The target is a YdhG-like domain-containing protein from Alphaproteobacteria.

Target sequence: MAEAIGTFDQIVALAPRHEAVLRALRALALALHPGLVEVSRPGDRAVSWGWGSKKLSEAYACALPYRDHVNLAFYRGADLLDPEGLLRGTGKAMRHVPLTAPEQVDAPAIRALLVAAREERRHALRLDAATA

Starting minibinder sequence: DLLEEHEAAVEEVEDEDRRRTLERFLRSPRSRRQLRELIARRRSPDEEEAEEMTLAAYELGMIFEALAEGKITPEQFEEATDELFREIGLA

In silico complex, binder last:
Amino acid sequence: MAEAIGTFDQIVALAPRHEAVLRALRALALALHPGLVEVSRPGDRAVSWGWGSKKLSEAYACALPYRDHVNLAFYRGADLLDPEGLLRGTGKAMRHVPLTAPEQVDAPAIRALLVAAREERRHALRLDAATA
Amino acid sequence: DLLEEHEAAVEEVEDEDRRRTLERFLRSPRSRRQLRELIARRRSPDEEEAEEMTLAAYELGMIFEALAEGKITPEQFEEATDELFREIGLA
């Protein structure tokens, strides 16, 4: 059956106070991975970034806006090195970083987490670097 | 919706033993009540609860995928789902 796929702007419209954070995250993800596949799901109130459109196997990160913050979430965050201790969460796999301002997106540790998540998924999907 | 998403994914599982395990999970009255409550709590006015339930929903999806891909056994699937629901208070 058809999936409820939307646009990035629809996600921003669900959380307009977080527009700056959401756009900063999107810009960073695209800068790090120009060929990424972005899927916006208004029904999930989420935008995801990955190697393909499958949410749980091909996405490596997503943005989840809440009232007072945006969670940058990593589906396999427990597998990521986190030397600065940014990752939160108690699940077996998923971790997240709460963000309240676009300036936080500029932190080198955020970039490092996104790159690490991208690479973890690339390797797990057996993709070579030439398809990035 | 979480139930519909998982039901569609089961149709694509080629291994019959893994497919039947997933079908049994999705048809169980207990599992269906747990999933409905999880979905409802993702909309909790308590934002910490909403975050926890959202992360749990993603974790459940990854357990589902792990069985579908043959990375865990049916027994490990049942243990993982039971543990997840126990941890979030929906046992």
């Amino acid at each position: 059956m058809a999936e409820a796929i939307g646009t990035f702007d629809q996600i921003v419209a669900l959380a307009p106070r977080h527009e700056a954070v959401l756009r900063a995250l999107r810009a960073l993800a695209l800068a790090l991975h120009p060929g990424l596949v972005e899927v916006s799901r208004p029904g999930d109130r989420a935008v995801s970034w990955g190697w393909g459109s499958k949410k749980l196997s091909e996405a490596y990160a997503c943005a989840l806006p809440y009232r007072d913050h945006v969670n940058l979430a990593f589906y396999r965050g427990a597998d990521l090195l986190d030397p600065e201790g940014l990752l939160r969460g108690t699940g077996k796999a998923m971790r997240h970083v709460p963000l309240t301002a676009p300036e936080q997106v500029d932190a080198p540790a955020i970039r490092a987490l996104l790159v690490a998540a991208r690479e973890e998924r690339r390797h797990a999907l057996r993709l070579d670097a030439a398809t990035a | 919706d979480l139930l519909e998403e998982h039901e569609a994914a089961v149709e694509e599982v080629e291994d019959e033993d893994r497919r039947r395990t997933l079908e049994r999970f999705l048809r169980s009255p207990r599992s269906r009540r747990q999933l409905r409550e999880l979905i409802a709590r993702r909309r909790s006015p308590d934002e910490e609860e909403a975050e926890e339930m959202t992360l749990a929903a993603y974790e459940l999806g990854m357990i589902f995928e792990a069985l579908a891909e043959g990375k865990i056994t049916p027994e490990q699937f049942e243990e993982a789902t039971d543990e997840l629901f126990r941890e979030i208070g929906l046992a």

All structures and binding effects here are computed, not measured, and may be mistaken.

## Candidate 1

E5K+T54D+E59L is predicted to weaken binding relative to the starting design. The binder shifts pose, with Lys5 pairing with target Asp44 instead of Lys55 and Asp54 hydrogen-bonding to target Tyr66. Leu59 lies against target Leu56 and Tyr75, but cannot make Glu59's hydrogen bonds to the backbone of target Lys92, Ala93 and Met94. The start remains the working design.

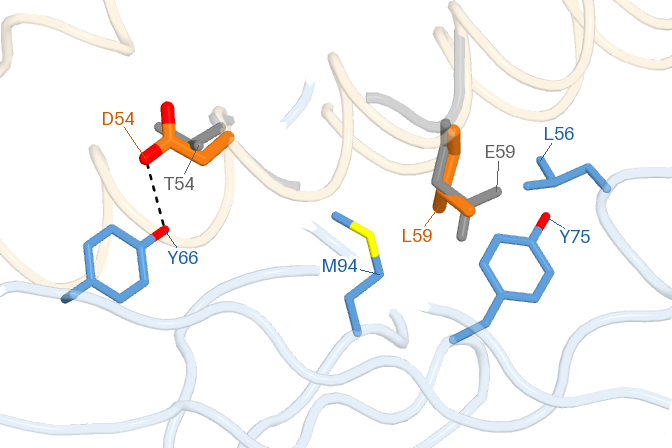
E59L and T54D near target Leu56, Tyr66, Tyr75 and Met94, with the old binder laid onto the new pose (old side chains gray, new orange, target residues blue). The close-ups each come from a single predicted structure, whose polar contacts are dashed; some don't hold up in repeat predictions, and the text doesn't count them.

## Candidate 2

E59D leaves predicted binding about the same and is not kept. The shorter side chain on helix 4 retains hydrogen bonds to the target's Ala93 and Met94 backbone, though not to Lys92, which binder Ile63 now touches. Either carboxylate appears to suit this loop, probably by accepting bonds from backbone NH groups.

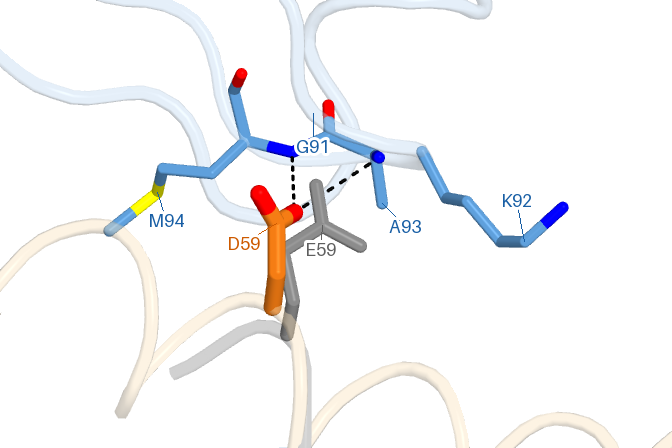
E59D beside target Gly91, Lys92, Ala93 and Met94.

## Candidate 3

L55W+E59N+G61Y is predicted to weaken binding and is dropped. Trp55 reaches beyond target Met94 to Leu64, Asn71, Ala73 and His96, and Tyr61 rests on target Leu56. Neutral Asn59 still bonds to the target's Ala93 and Met94 backbone, but not to Lys92. The lost charge or the added bulk could be responsible.

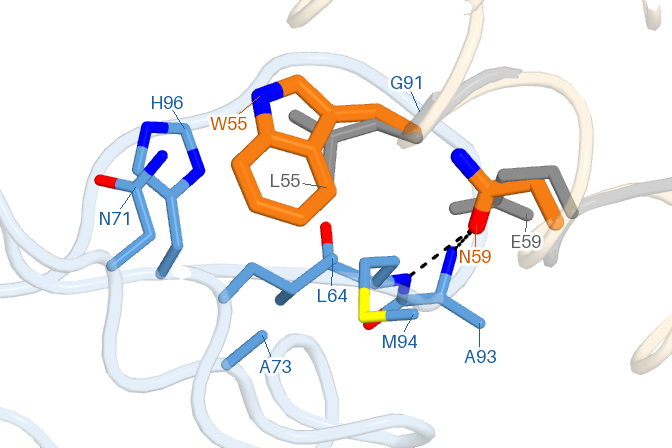
E59N and L55W with target Leu64, Asn71, Ala73, Met94 and His96.

## Candidate 4

R42G+L55A+E59L is predicted to weaken binding sharply, and the model cannot place the binder reliably. Ala55 shortens a side chain that touched target Met94, Leu59 removes the carboxylate that held the adjoining loop, and Gly42 may loosen helix 3. The working design stands.

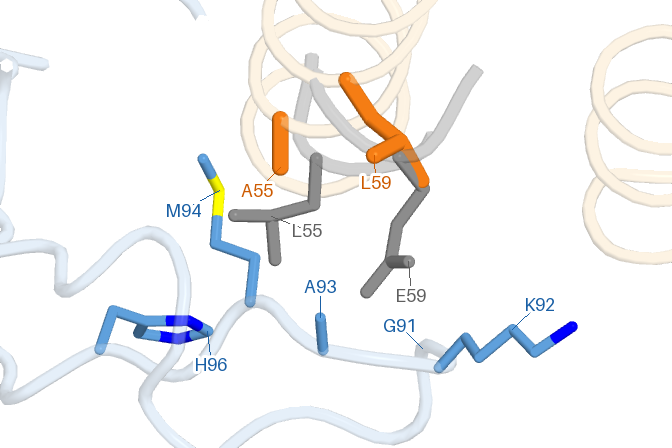
E59L and L55A near target Gly91 to Met94 and His96.

## Candidate 5

E51Q+E65D+E69W is also predicted to weaken binding and is discarded. On helix 4, Glu51 lay against target Tyr66, Glu65 against Leu56, and Glu69 only grazed Ser57. The new binding position is too uncertain to show which mutation matters.

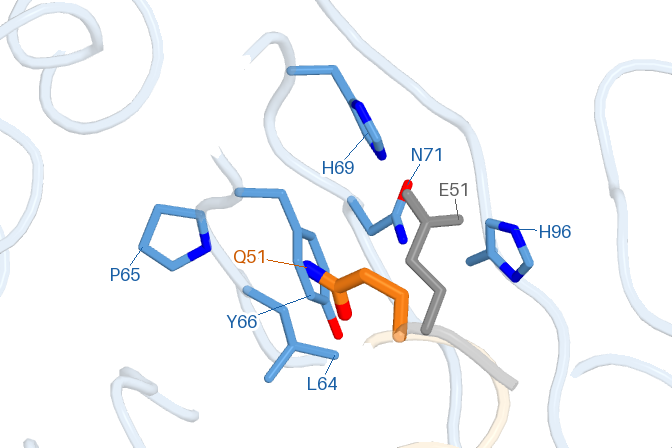
E51Q near target Tyr66, His69 and Asn71, with the variant laid onto the earlier pose.

## Candidate 6

With P45D+E47Y+E59I, binding is predicted to weaken greatly, so the working design is unchanged. No dependable placement emerges. Glu47 had bonded to the backbone of target Arg67, and Glu59 to the target's Lys92 to Met94 loop, so replacing both may release separate attachment points. Pro45, in a binder loop, had no consistent contact.

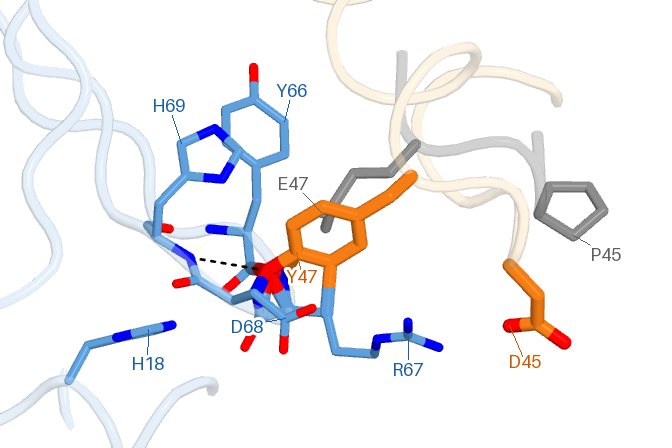
E47Y and P45D near target Tyr66, Arg67, Asp68 and His69.

## Candidate 7

L55Y is predicted to strengthen binding and becomes the working design. Leu55 touched only target Met94, whereas Tyr55 also reaches Leu64 and His96 and hydrogen-bonds to Asn71. A ring with a polar tip seems well matched to this patch of target strand and loop, where nonpolar side chains lie beside polar ones.

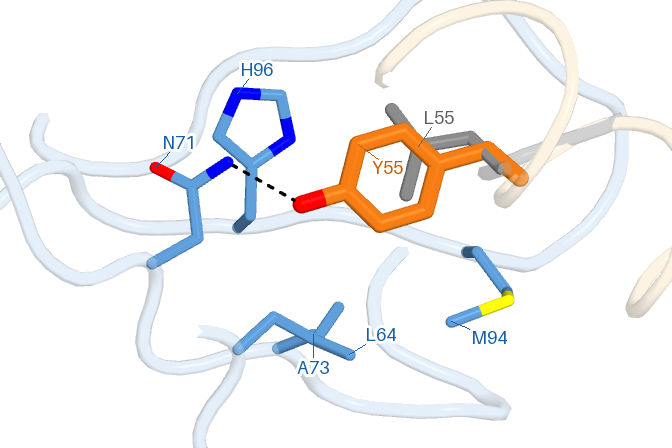
L55Y among target Leu64, Asn71, Ala73, Met94 and His96.

## Candidate 8

L2M+E51L is predicted to weaken binding and is not adopted. Binder position 2 stays clear of the target. Leu51 keeps contact with target Tyr66 but forfeits the hydrogen bonds Glu51 now makes to His69 and Asn71. Binder Tyr55 also leaves target Leu64 and switches its hydrogen bond from Asn71 to His96, suggesting a disturbed polar network.

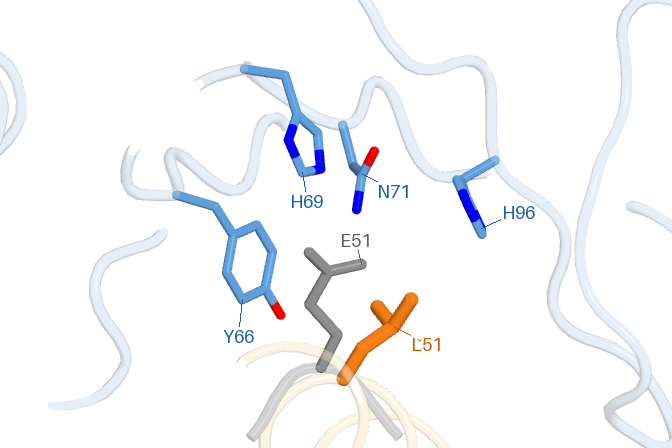
E51L near target Tyr66, His69, Asn71 and His96.

## Candidate 9

D1W makes little difference to predicted binding and is not carried forward. Unlike Asp1, Trp1 touches target Glu3 and bonds to it through the binder's backbone, while binder Glu4 engages target Ala2. These contacts join chain ends, which may be too mobile to contribute much.

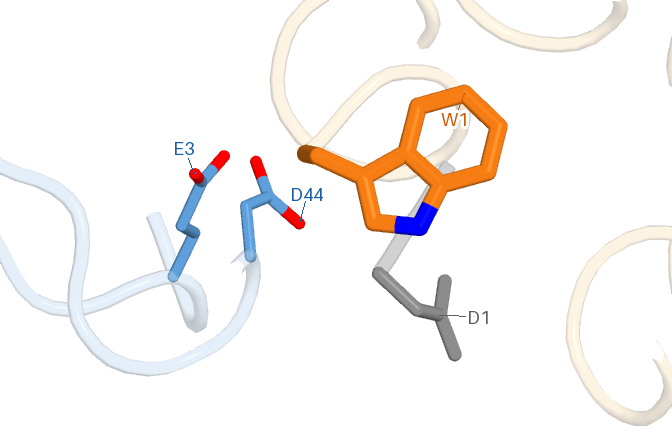
D1W near target Glu3 and Asp44, with the old binder laid onto the new pose.

## Candidate 10

H6L+A50L+E69Q is predicted to strengthen binding and becomes the working design. Leu50 reaches the target's Tyr66, which Ala50 did not consistently touch. Leu6 stays off the interface, and Gln69 just brushes target Ser57. The added nonpolar contact is a plausible cause, though it is not tested alone.

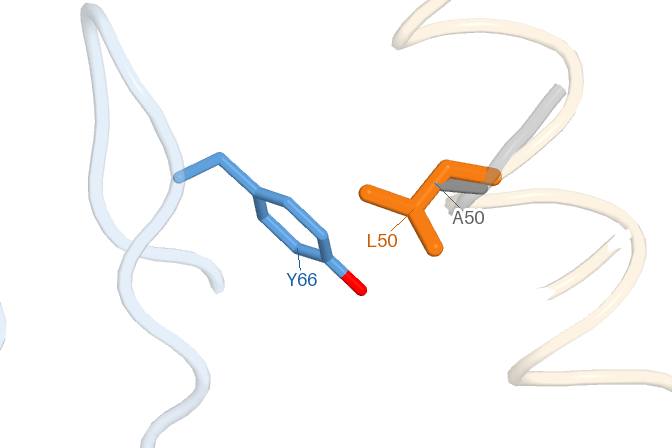
A50L beside target Tyr66.

## Candidate 11

E5K+L50I+Y58R is predicted to weaken binding severely and is rejected. The pose changes, and none of the new side chains holds a contact. Glu5 had paired with target Lys55, Leu50 had met Tyr66, and Tyr58 had nestled among Lys55, Tyr75 and Met94. Positive charges at binder positions 5 and 58 may both clash with target Lys55.

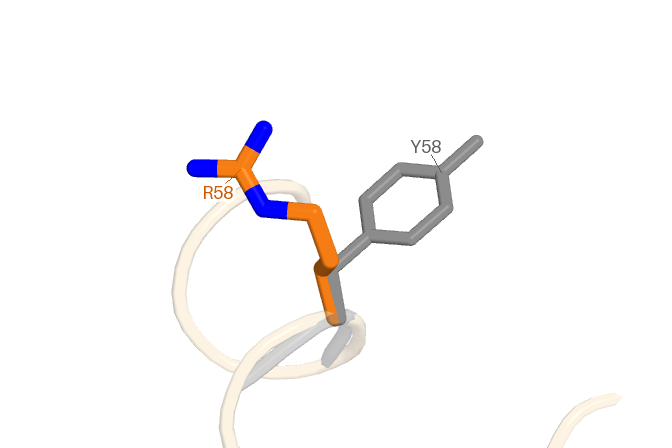
Y58R, with the old binder laid onto the new pose and no target residue close enough to draw.

## Candidate 12

A9I+R42K+E52D is predicted to strengthen binding, and all three mutations enter the working design. Ile9, on helix 1, gains only a glancing contact with target Leu56. Binder positions 42 and 52 have no persistent contact before or after, so the contacts do not explain the gain.

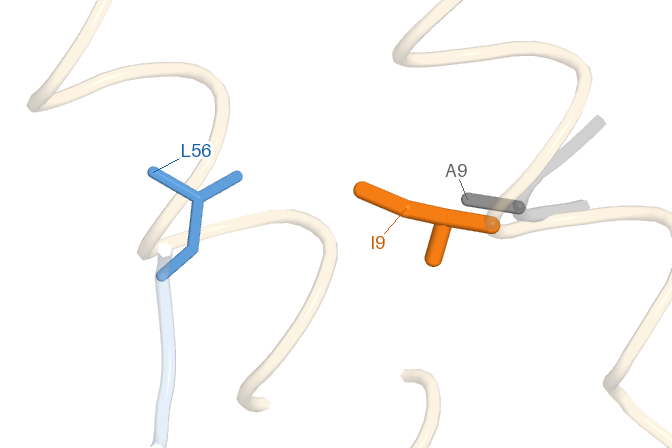
A9I beside target Leu56.

## Candidate 13

E59P+G61S is predicted to weaken binding greatly and is dropped, with the binder's placement left uncertain. Pro59 cannot reproduce Glu59's bonds to the target's Lys92 to Met94 backbone and may also kink helix 4. Ser61 replaces a glycine that only skimmed target Leu56.

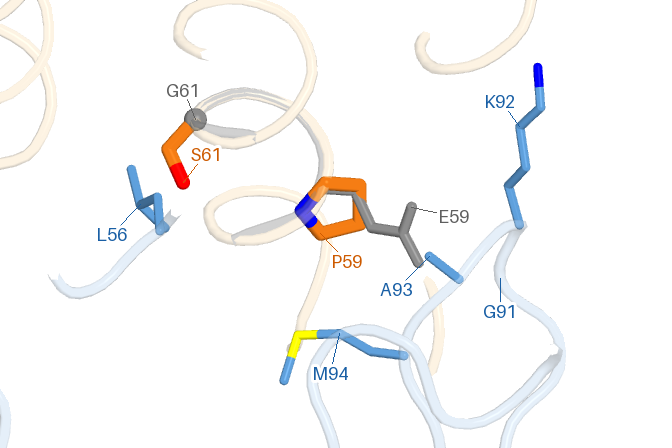
E59P and G61S near target Leu56 and Gly91 to Met94, with the variant laid onto the earlier pose.

## Candidate 14

E4D+E51L is predicted to strengthen binding and becomes the working design. Asp4 lightly touches target Met1 and Ala2. Leu51 again gives up the bonds to target His69 and Asn71, but now contacts Leu64 as well as Tyr66. Binder Lys42 and Glu47 gain salt bridges to target Asp44 and Arg45, respectively, although Glu47 releases the Arg67 backbone. The contrast with candidate 8 suggests that the value of Leu51 depends on the accompanying mutations.

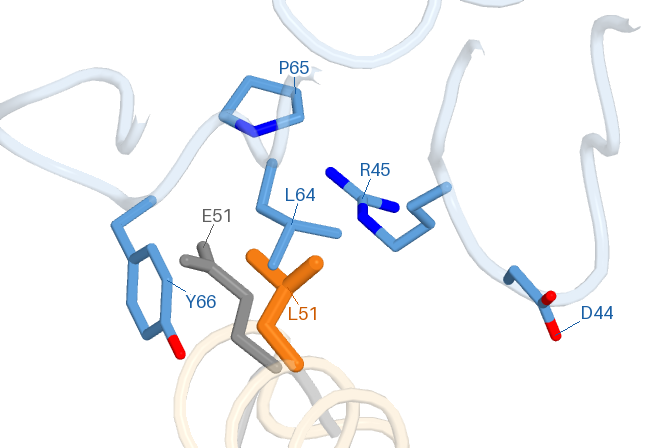
E51L near target Asp44, Arg45, Leu64 and Tyr66, with the old binder laid onto the new pose.

## Candidate 15

Predicted binding is essentially unchanged by E5L+E12H, which is not retained. Leu5 trades a salt bridge with target Lys55 for nonpolar contact with Lys55 and Leu56, and removes a negative charge near target Glu3. These effects may cancel. His12 loses Glu12's faint contact with target Lys54.

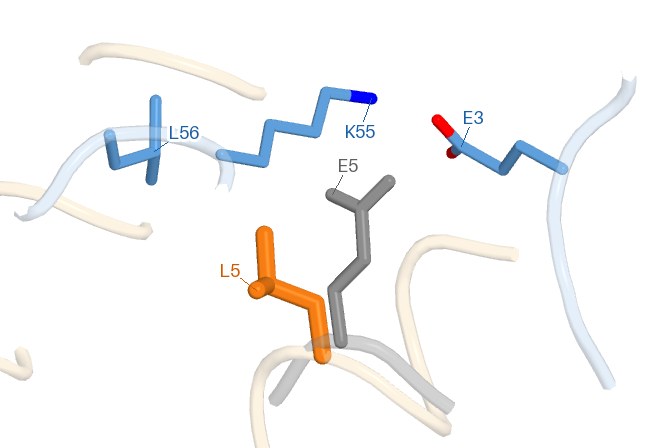
E5L near target Glu3, Lys55 and Leu56.

## Candidate 16

Y58L+E59V is predicted to weaken binding drastically and is discarded. No reliable complex is modelled. Tyr58 had hydrogen-bonded to target Asp44 and lain against Lys55, Cys62, Tyr75 and Met94, while Glu59 held the target's loop backbone. Neither aliphatic replacement can supply those side-chain hydrogen bonds.

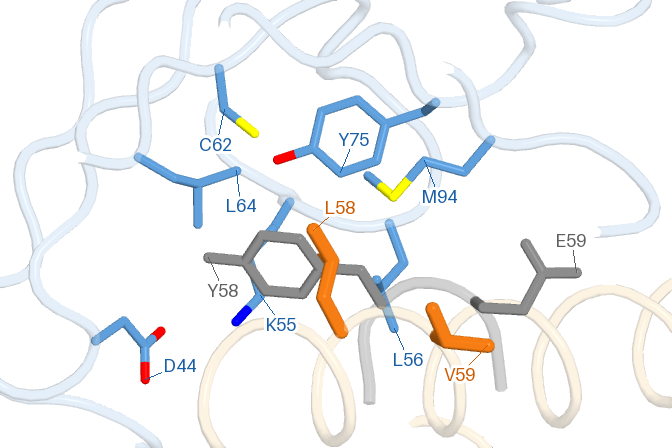
Y58L and E59V near target Asp44, Lys55, Cys62, Tyr75 and Met94.

## Candidate 17

E48D+D52P+E65D is predicted to weaken binding substantially and is not kept. Asp48 and Asp65 form salt bridges with target Arg67 and Arg76, respectively. However, hydrogen bonds are lost from binder position 48 to the target's Arg67 backbone, from 52 to Tyr66, and from Tyr55 to the Met94 backbone. Pro52 may also distort helix 4.

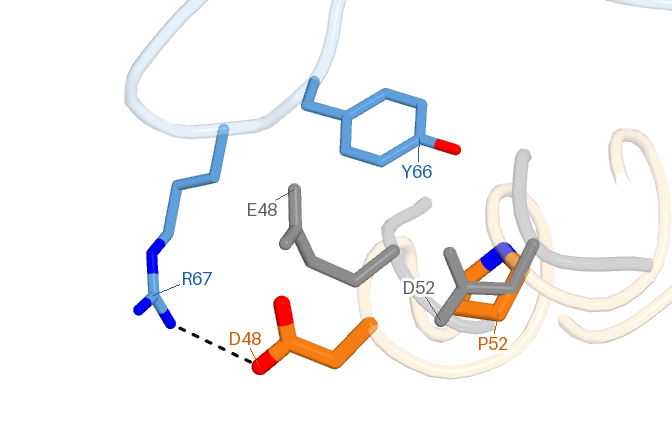
E48D and D52P beside target Tyr66 and Arg67.

## Candidate 18

For L51K+Y55V+G61P, binding is predicted to weaken greatly, and the working design stands. Lys51 bonds to target His69 but leaves Leu64. Val55 touches only target Met94, losing Tyr55's hydrogen bonds and its reach to Leu64 and His96. Pro61 meets target Leu56 but probably strains helix 4.

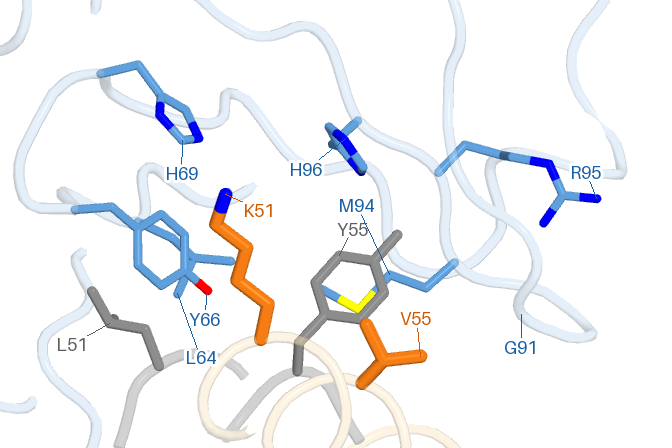
Y55V and L51K near target Leu64, Tyr66, His69, Met94 and His96.

## Candidate 19

Y55H+M62R+E87Y is predicted to weaken binding sharply and is rejected. In an altered pose, His55 touches target Ala93 and Met94 without Tyr55's hydrogen bonds. Met62 had fitted among target Leu56, Tyr75, Arg76 and Ala93, whereas Arg62 lies near target Arg76 and Arg121, which likely repel it. Tyr87, on helix 5, only grazes the target.

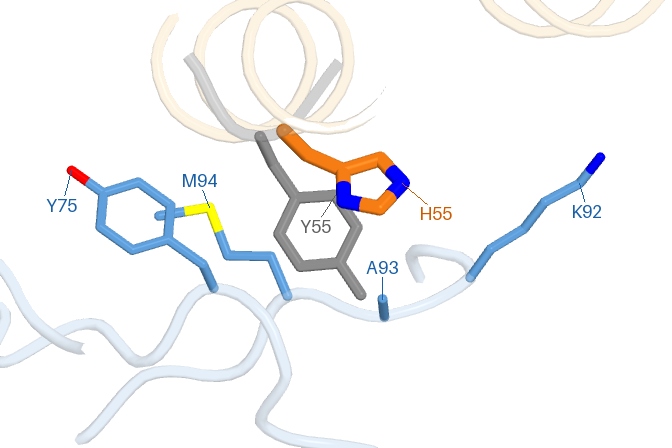
Y55H near target Tyr75, Lys92, Ala93 and Met94, with the old binder laid onto the new pose.

## Final design and target preferences

Candidate 14 is the best design overall, carrying E4D+H6L+A9I+R42K+A50L+E51L+E52D+L55Y+E69Q. Its interface is modelled with confidence, and it is predicted to bind far more strongly than the start.

Final sequence: DLLDELEAIVEEVEDEDRRRTLERFLRSPRSRRQLRELIARKRSPDEEELLDMTYAAYELGMIFEALAQGKITPEQFEEATDELFREIGLA

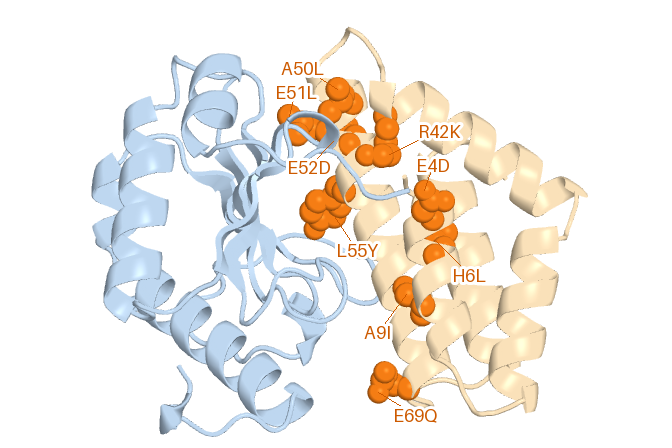
The final complex, with the target pale blue, the binder pale orange and side chains that differ from the start as orange spheres.

The predictions favor an interface carried by the binder's helix 4. Position 59 suits a carboxylate, Glu or Asp, facing the target's Lys92 to Met94 backbone. Every candidate lacking it fares worse, although each also carries other mutations. Tyr55, the only individually isolated gain, covers target Leu64, Met94 and His96 while offering hydrogen bonds. Tyr58 appears to serve similarly near target Asp44 and Tyr75, and Met62 supplies a flexible, uncharged side chain beside target Leu56 and Arg76.

Near the target's Leu64 and Tyr66, the favored design combines Leu50 and Leu51 with hydrogen-bonding Glu48 and Asp52, though the benefit of Leu51 depends on context. Binder Lys42 and Glu47 complement the charges of target Asp44 and Arg45. Added contacts at the binder's N-terminal end bring little predicted gain.

On the evidence of combined mutations, the predictions disfavor nonpolar residues at binder position 59, smaller side chains at 55, arginine at 58 or 62, and proline within helix 4.